Target, the beta-barrel assembly machine subunit BamE from Comamonadaceae: MNTGRRLALGCALAAAAWLVGCASEPQWVPAGASRAEVLQQLGAPTATYALPTGERLQYSRQPAGFEVNNVDLDASGRVVAVTQELQEIRFGQILVDQWRVADVLRTFGRPEEISRVWSFQGEVWQWRYRQLNTPRLLYIYIDPQGVVRRYHTGDDLRFVPPNRP

Starting design, a minibinder of 64 residues: MIEILAYTLQKLEDNIYFLQVRYKDKDGKKKTKIGEIDKPDKEVKDLFKDKKKVYDFIYKYVLK

The site comprised a set of target strands, carrying S115, V124, Y139, Y141, R150 and H152, and two nearby loop segments, R116 to F120 and D156 to P165. The binder met it mainly through three strands of its own. Below, residues numbered above 100 belong to the target and all others to the binder. All structures were modelled, and each statement about binding rests on a computed assessment of the interface rather than a measurement. Each mutant was made from, and compared with, the best design up to that point, called the template.

The mutant combining R22K, I34V and E36S was predicted to impair binding severely. In the template, R22 on strand 2 lay against L157 and R158, and I34 on strand 3 against S115, V117 and V124. E36 touched V117, hydrogen-bonded to S119 and Y141, and formed a salt bridge with R150. The mutant had no reliable pose. Shortening both strand 3 side chains may have removed too much contact, but no change could be singled out.

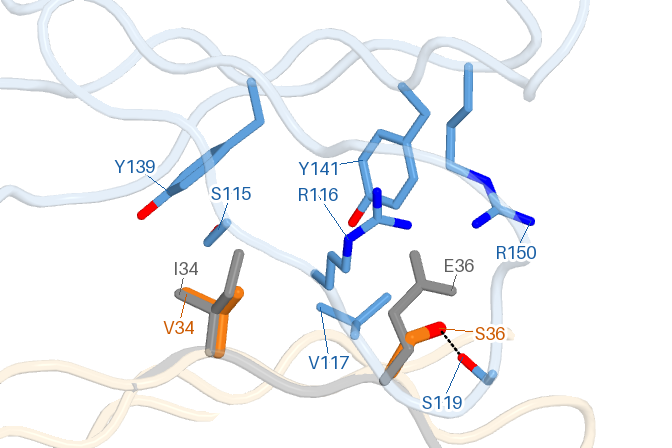
E36S and I34V near V117, S119 and R150, with old side chains in gray, new ones in orange and target residues in blue. The close-ups each come from a single predicted structure, whose polar contacts are dashed; the text counts only contacts that most of the models share.

T8I, on strand 1, was predicted to be neutral. Isoleucine rested on L157 as threonine had, suggesting that the hydroxyl was dispensable. Nearby, Q20 exchanged a hydrogen bond to the L157 backbone for one to Y139. The change was not kept.

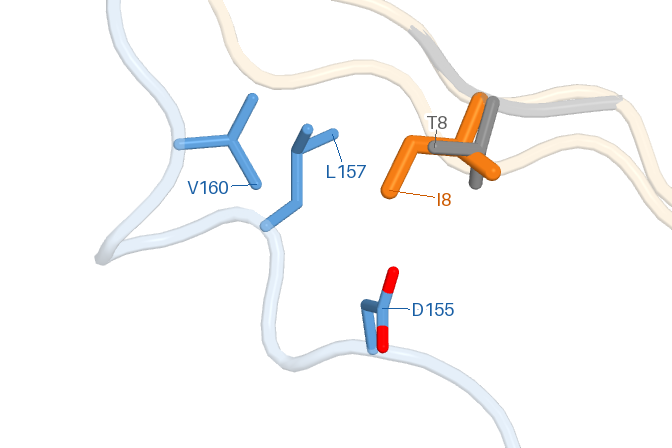
T8I beside D155, L157 and V160.

Together, L5Y and T8V were predicted to weaken binding. V8 still touched L157, but the backbone hydrogen bond between L5 and N163 disappeared, and Y5 found no lasting contact. Since position 8 had tolerated isoleucine, the bulky tyrosine was the likelier cause.

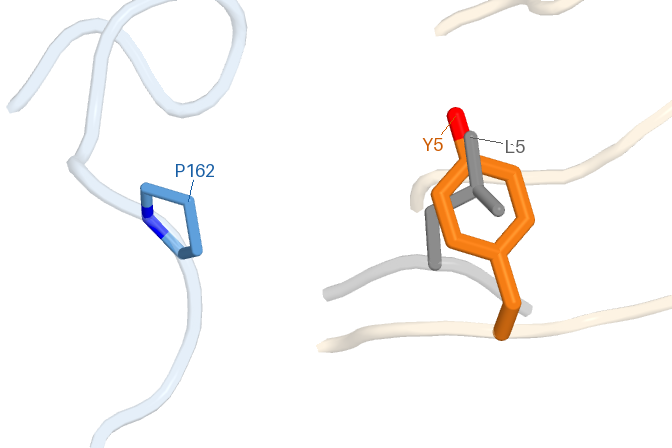
L5Y beside P162.

F18Y, R22K and K52F in combination were predicted to be strongly deleterious. F18, on strand 2, had packed against Y139 and H152, R22 against L157 and R158, and K52, on helix 2, against P165. The mutant could not be placed with confidence. An added hydroxyl might fit poorly between the target's rings, although R22K, shared with the first mutant, was also a candidate.

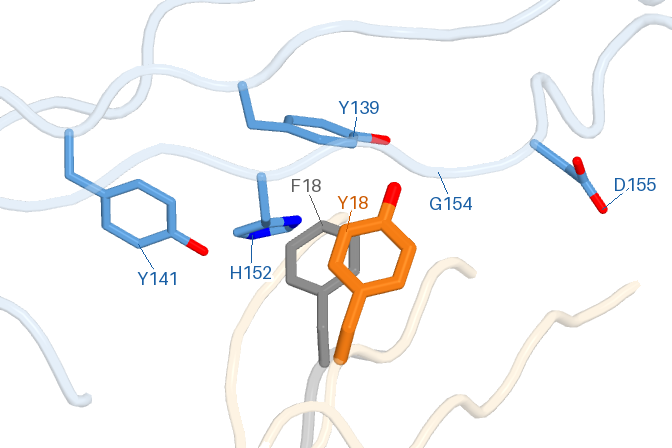
F18Y near Y139, Y141 and H152, with the mutant overlaid on the template's pose.

Pairing I34Y with E36D was predicted to impair binding. Again no dependable pose emerged. Tyrosine may have been too large for the patch at V117 and V124, or aspartate too short to reproduce the glutamate's contacts with S119, Y141 and R150.

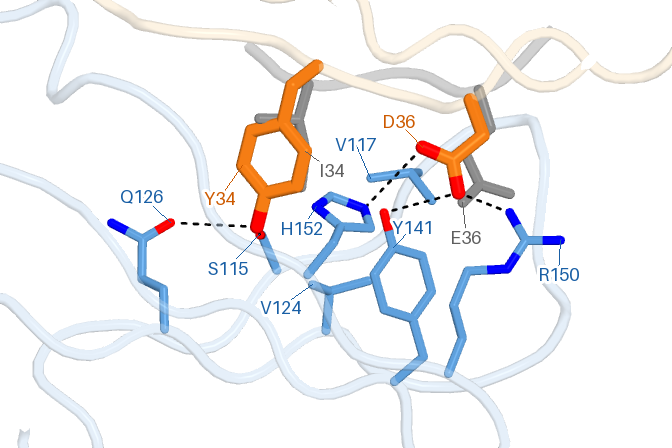
E36D and I34Y near V117, V124, Y141 and R150.

A6V with P40K was predicted to improve binding. On strand 1, A6 had only grazed L157, P161 and N163, whereas the larger valine packed against L157. Loop position 40 made no persistent contact with either side chain. Added nonpolar contact was a plausible explanation, though an indirect effect of K40 was not excluded. This mutant became the template.

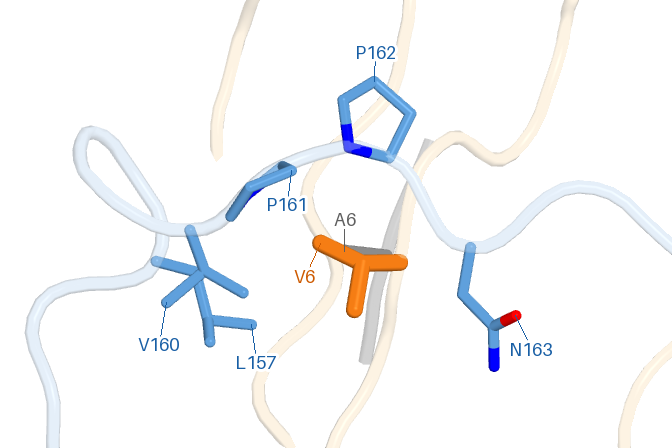
A6V beside L157 and the loop from V160 to N163.

The single change E36L was predicted to strengthen binding greatly. In the template, glutamate touched V117 and S119, hydrogen-bonded to S119 and paired with R150. Leucine gave up the salt bridge, packed against V117 and Y141, and bonded to S119 through its backbone. The gain came despite T8 losing contact with L157 and Q20 losing its bond to that residue's backbone. This spot appeared to favor a nonpolar side chain over a carboxylate, which is costly to strip of water. E36L was carried forward.

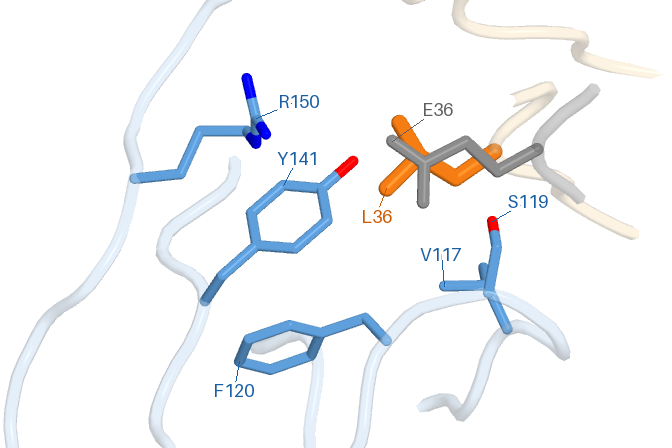
E36L among V117, S119, F120, Y141 and R150.

Q20M, on strand 2, was predicted to be highly deleterious. Glutamine had hydrogen-bonded to Y139 and the D155 backbone while lying against L157. Methionine packed against Y139 and L157 but made neither bond. New contacts of T8 with L157, and of I37 and F57 with W118, did not compensate, which suggested that the amide's polar bonds mattered more than extra packing.

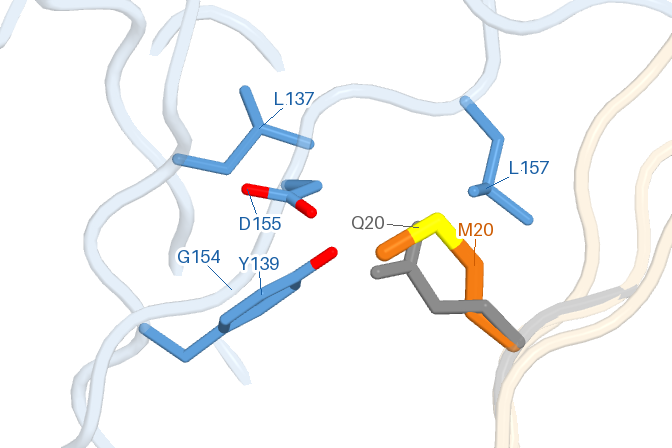
Q20M beside Y139, D155 and L157.

The L5K and G35L mutant was predicted to weaken binding. K5 preserved the leucine's contact with P162 and its backbone bond to N163, and L35 on strand 3, like glycine, merely brushed V117. I34 lost contact with S115, but these small differences did not clearly explain the result.

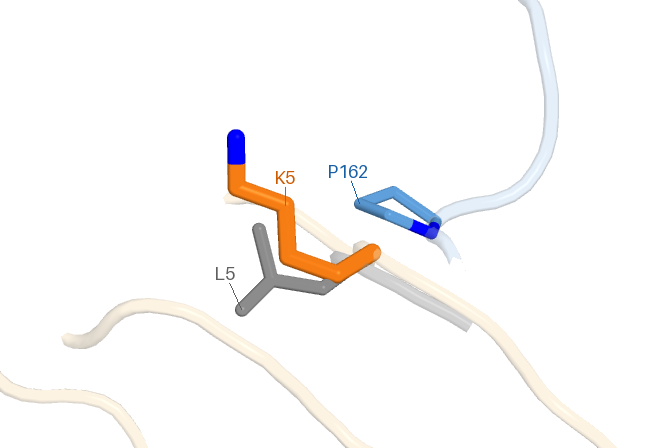
L5K beside P162.

Combining L5I with I34E was predicted to impair binding sharply. I5 retained the contacts with P162 and N163. I34 had covered S115, V117, V124 and Y139, whereas glutamate reached only Y139, with which it formed a hydrogen bond. L36 also lost V117, although L19 gained contact with W118. Placing a charge on this largely nonpolar patch was the probable cause, but it was not tested alone.

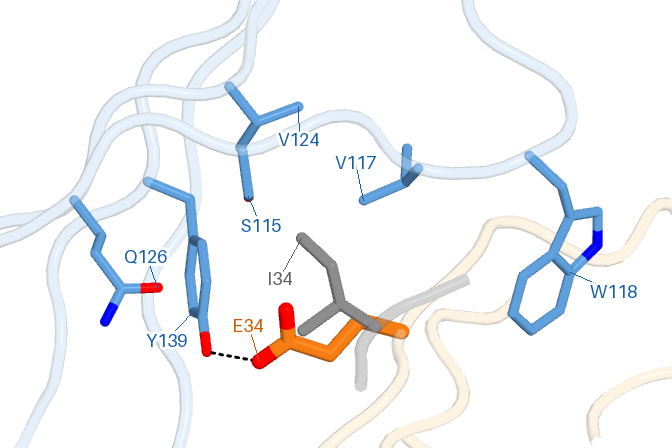
I34E near S115, V117, V124 and Y139.

R22E alone was predicted to be deleterious. Arginine had lain along L157 and R158, and the shorter glutamate scarcely reached either. A charge complementary to R158 apparently could not replace the lost packing.

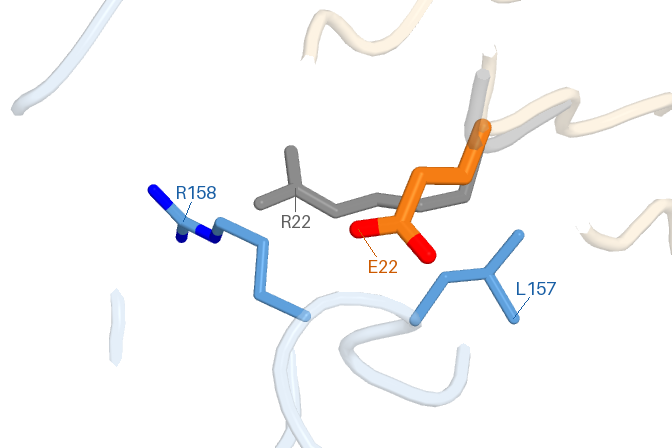
R22E beside L157 and R158.

Q20P together with Y55H was predicted to weaken binding. Proline kept the contact with L157 but, like methionine, lost the hydrogen bonds to Y139 and D155; it is also poorly suited to a strand. F57 gained contact with W118. Position 55, on helix 2, had no stable target contact before or after, so position 20 was the likelier source of the loss.

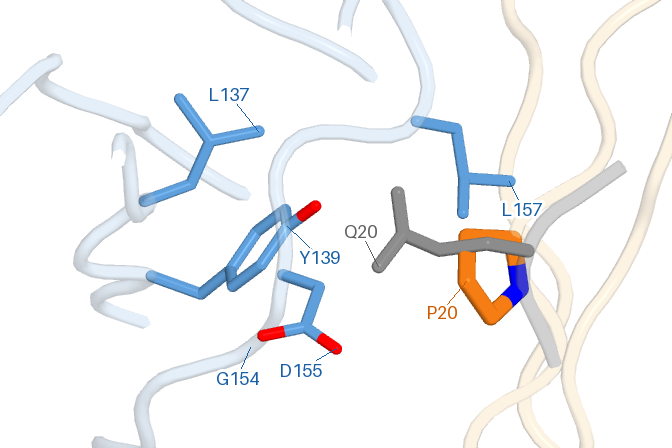
Q20P beside Y139, D155 and L157.

Y55E was predicted to leave binding essentially unchanged. Neither side chain engaged the target consistently, and the only difference was renewed contact between T8 and L157. The template was retained.

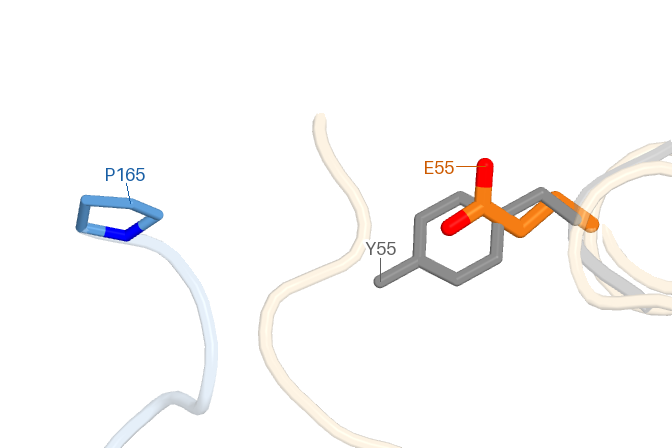
Y55E with the target's P165.

Introducing Q10N, E13D and I16M was predicted to impair binding. On strand 1, Q10 had hydrogen-bonded to the T153 backbone, and the shorter asparagine did not. D13 maintained the salt bridge that E13 made with R150, while position 16 on strand 2 remained at the fringe of that arginine. The missing hydrogen bond was the most evident explanation, though not an isolated one.

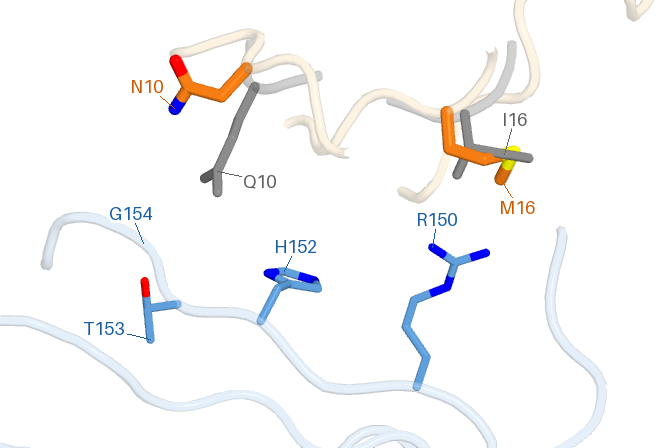
Q10N and I16M near R150, H152 and T153.

For F18V with V62Y, the predicted effect was strongly deleterious. F18 had packed against Y139 and H152, whereas V62, on helix 2, had no regular contact. The mutant yielded no trustworthy pose. Valine may have left a gap where the ring had been, but the tyrosine could also have contributed.

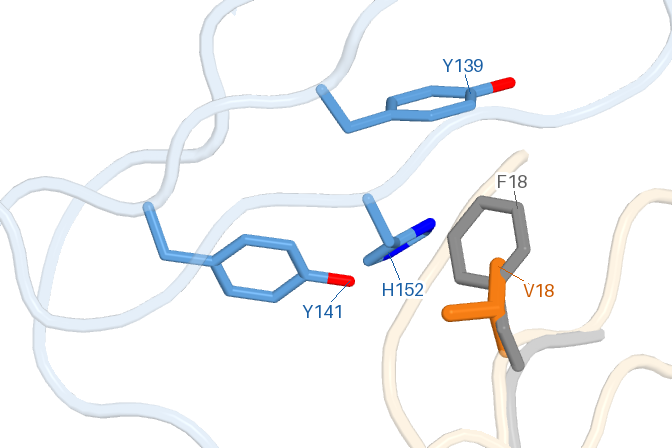
F18V near Y139, Y141 and H152, with the mutant overlaid on the template's pose.

The combination of R22Y, G35E and V54A was predicted to be beneficial. Y22 packed against L157 and R158 as arginine had, consistent with a need for bulk there rather than positive charge. Where G35 had hardly touched V117, glutamate lay against W118 and hydrogen-bonded to both its side chain and its backbone. L36 added packing and a backbone-to-backbone bond with S119, and T8 regained L157, while Q20 lost its bond to Y139 but kept the one to D155. Position 54, on helix 2, stayed out of contact. Closer engagement of W118 and S119 probably contributed, although the changes were not separated. All three were kept.

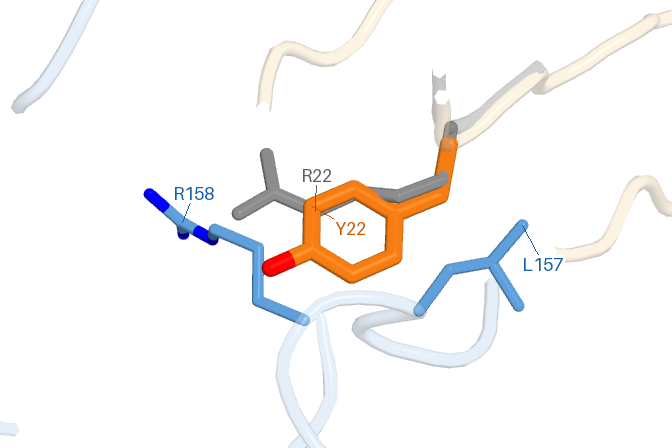
R22Y beside L157 and R158.

That mutant was the best design overall. It carried A6V, R22Y, G35E, E36L, P40K and V54A, had a confidently modelled interface, and was predicted to bind far more strongly than the starting design.

Final design: MIEILVYTLQKLEDNIYFLQVYYKDKDGKKKTKIELIDKKDKEVKDLFKDKKKAYDFIYKYVLK

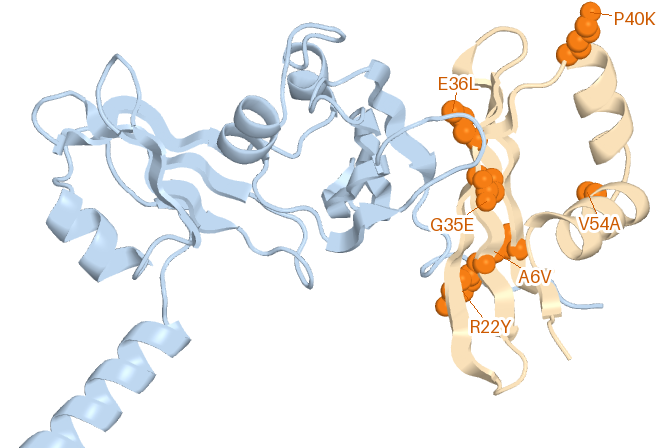
The final complex, with the target in pale blue, the binder in pale orange and side chains that differ from the start as orange spheres.

For this target, the predictions favored nonpolar side chains on strand 3: leucine at 36 against V117 and Y141, and isoleucine at 34 against V117, V124 and Y139. They also favored glutamine at 20, bonded to the D155 backbone. Evidence from combined changes supported phenylalanine at 18 against Y139 and H152, and glutamine at 10, long enough to reach the T153 backbone. In the best model, L157 was covered by V6, T8, Q20 and Y22, and E13 paired with R150. W118 was held by the hydrogen-bonding E35 and by packing from I37, F57, Y61 and V62.

The predictions most clearly disfavored losing the amide at 20 and placing glutamate at 22 or, in place of leucine, at 36. Less certainly, they argued against charge or an aromatic ring at 34 and against replacing the phenylalanine at 18. Acidic side chains aimed at the target's arginines were no substitute for packing at positions 22 and 36.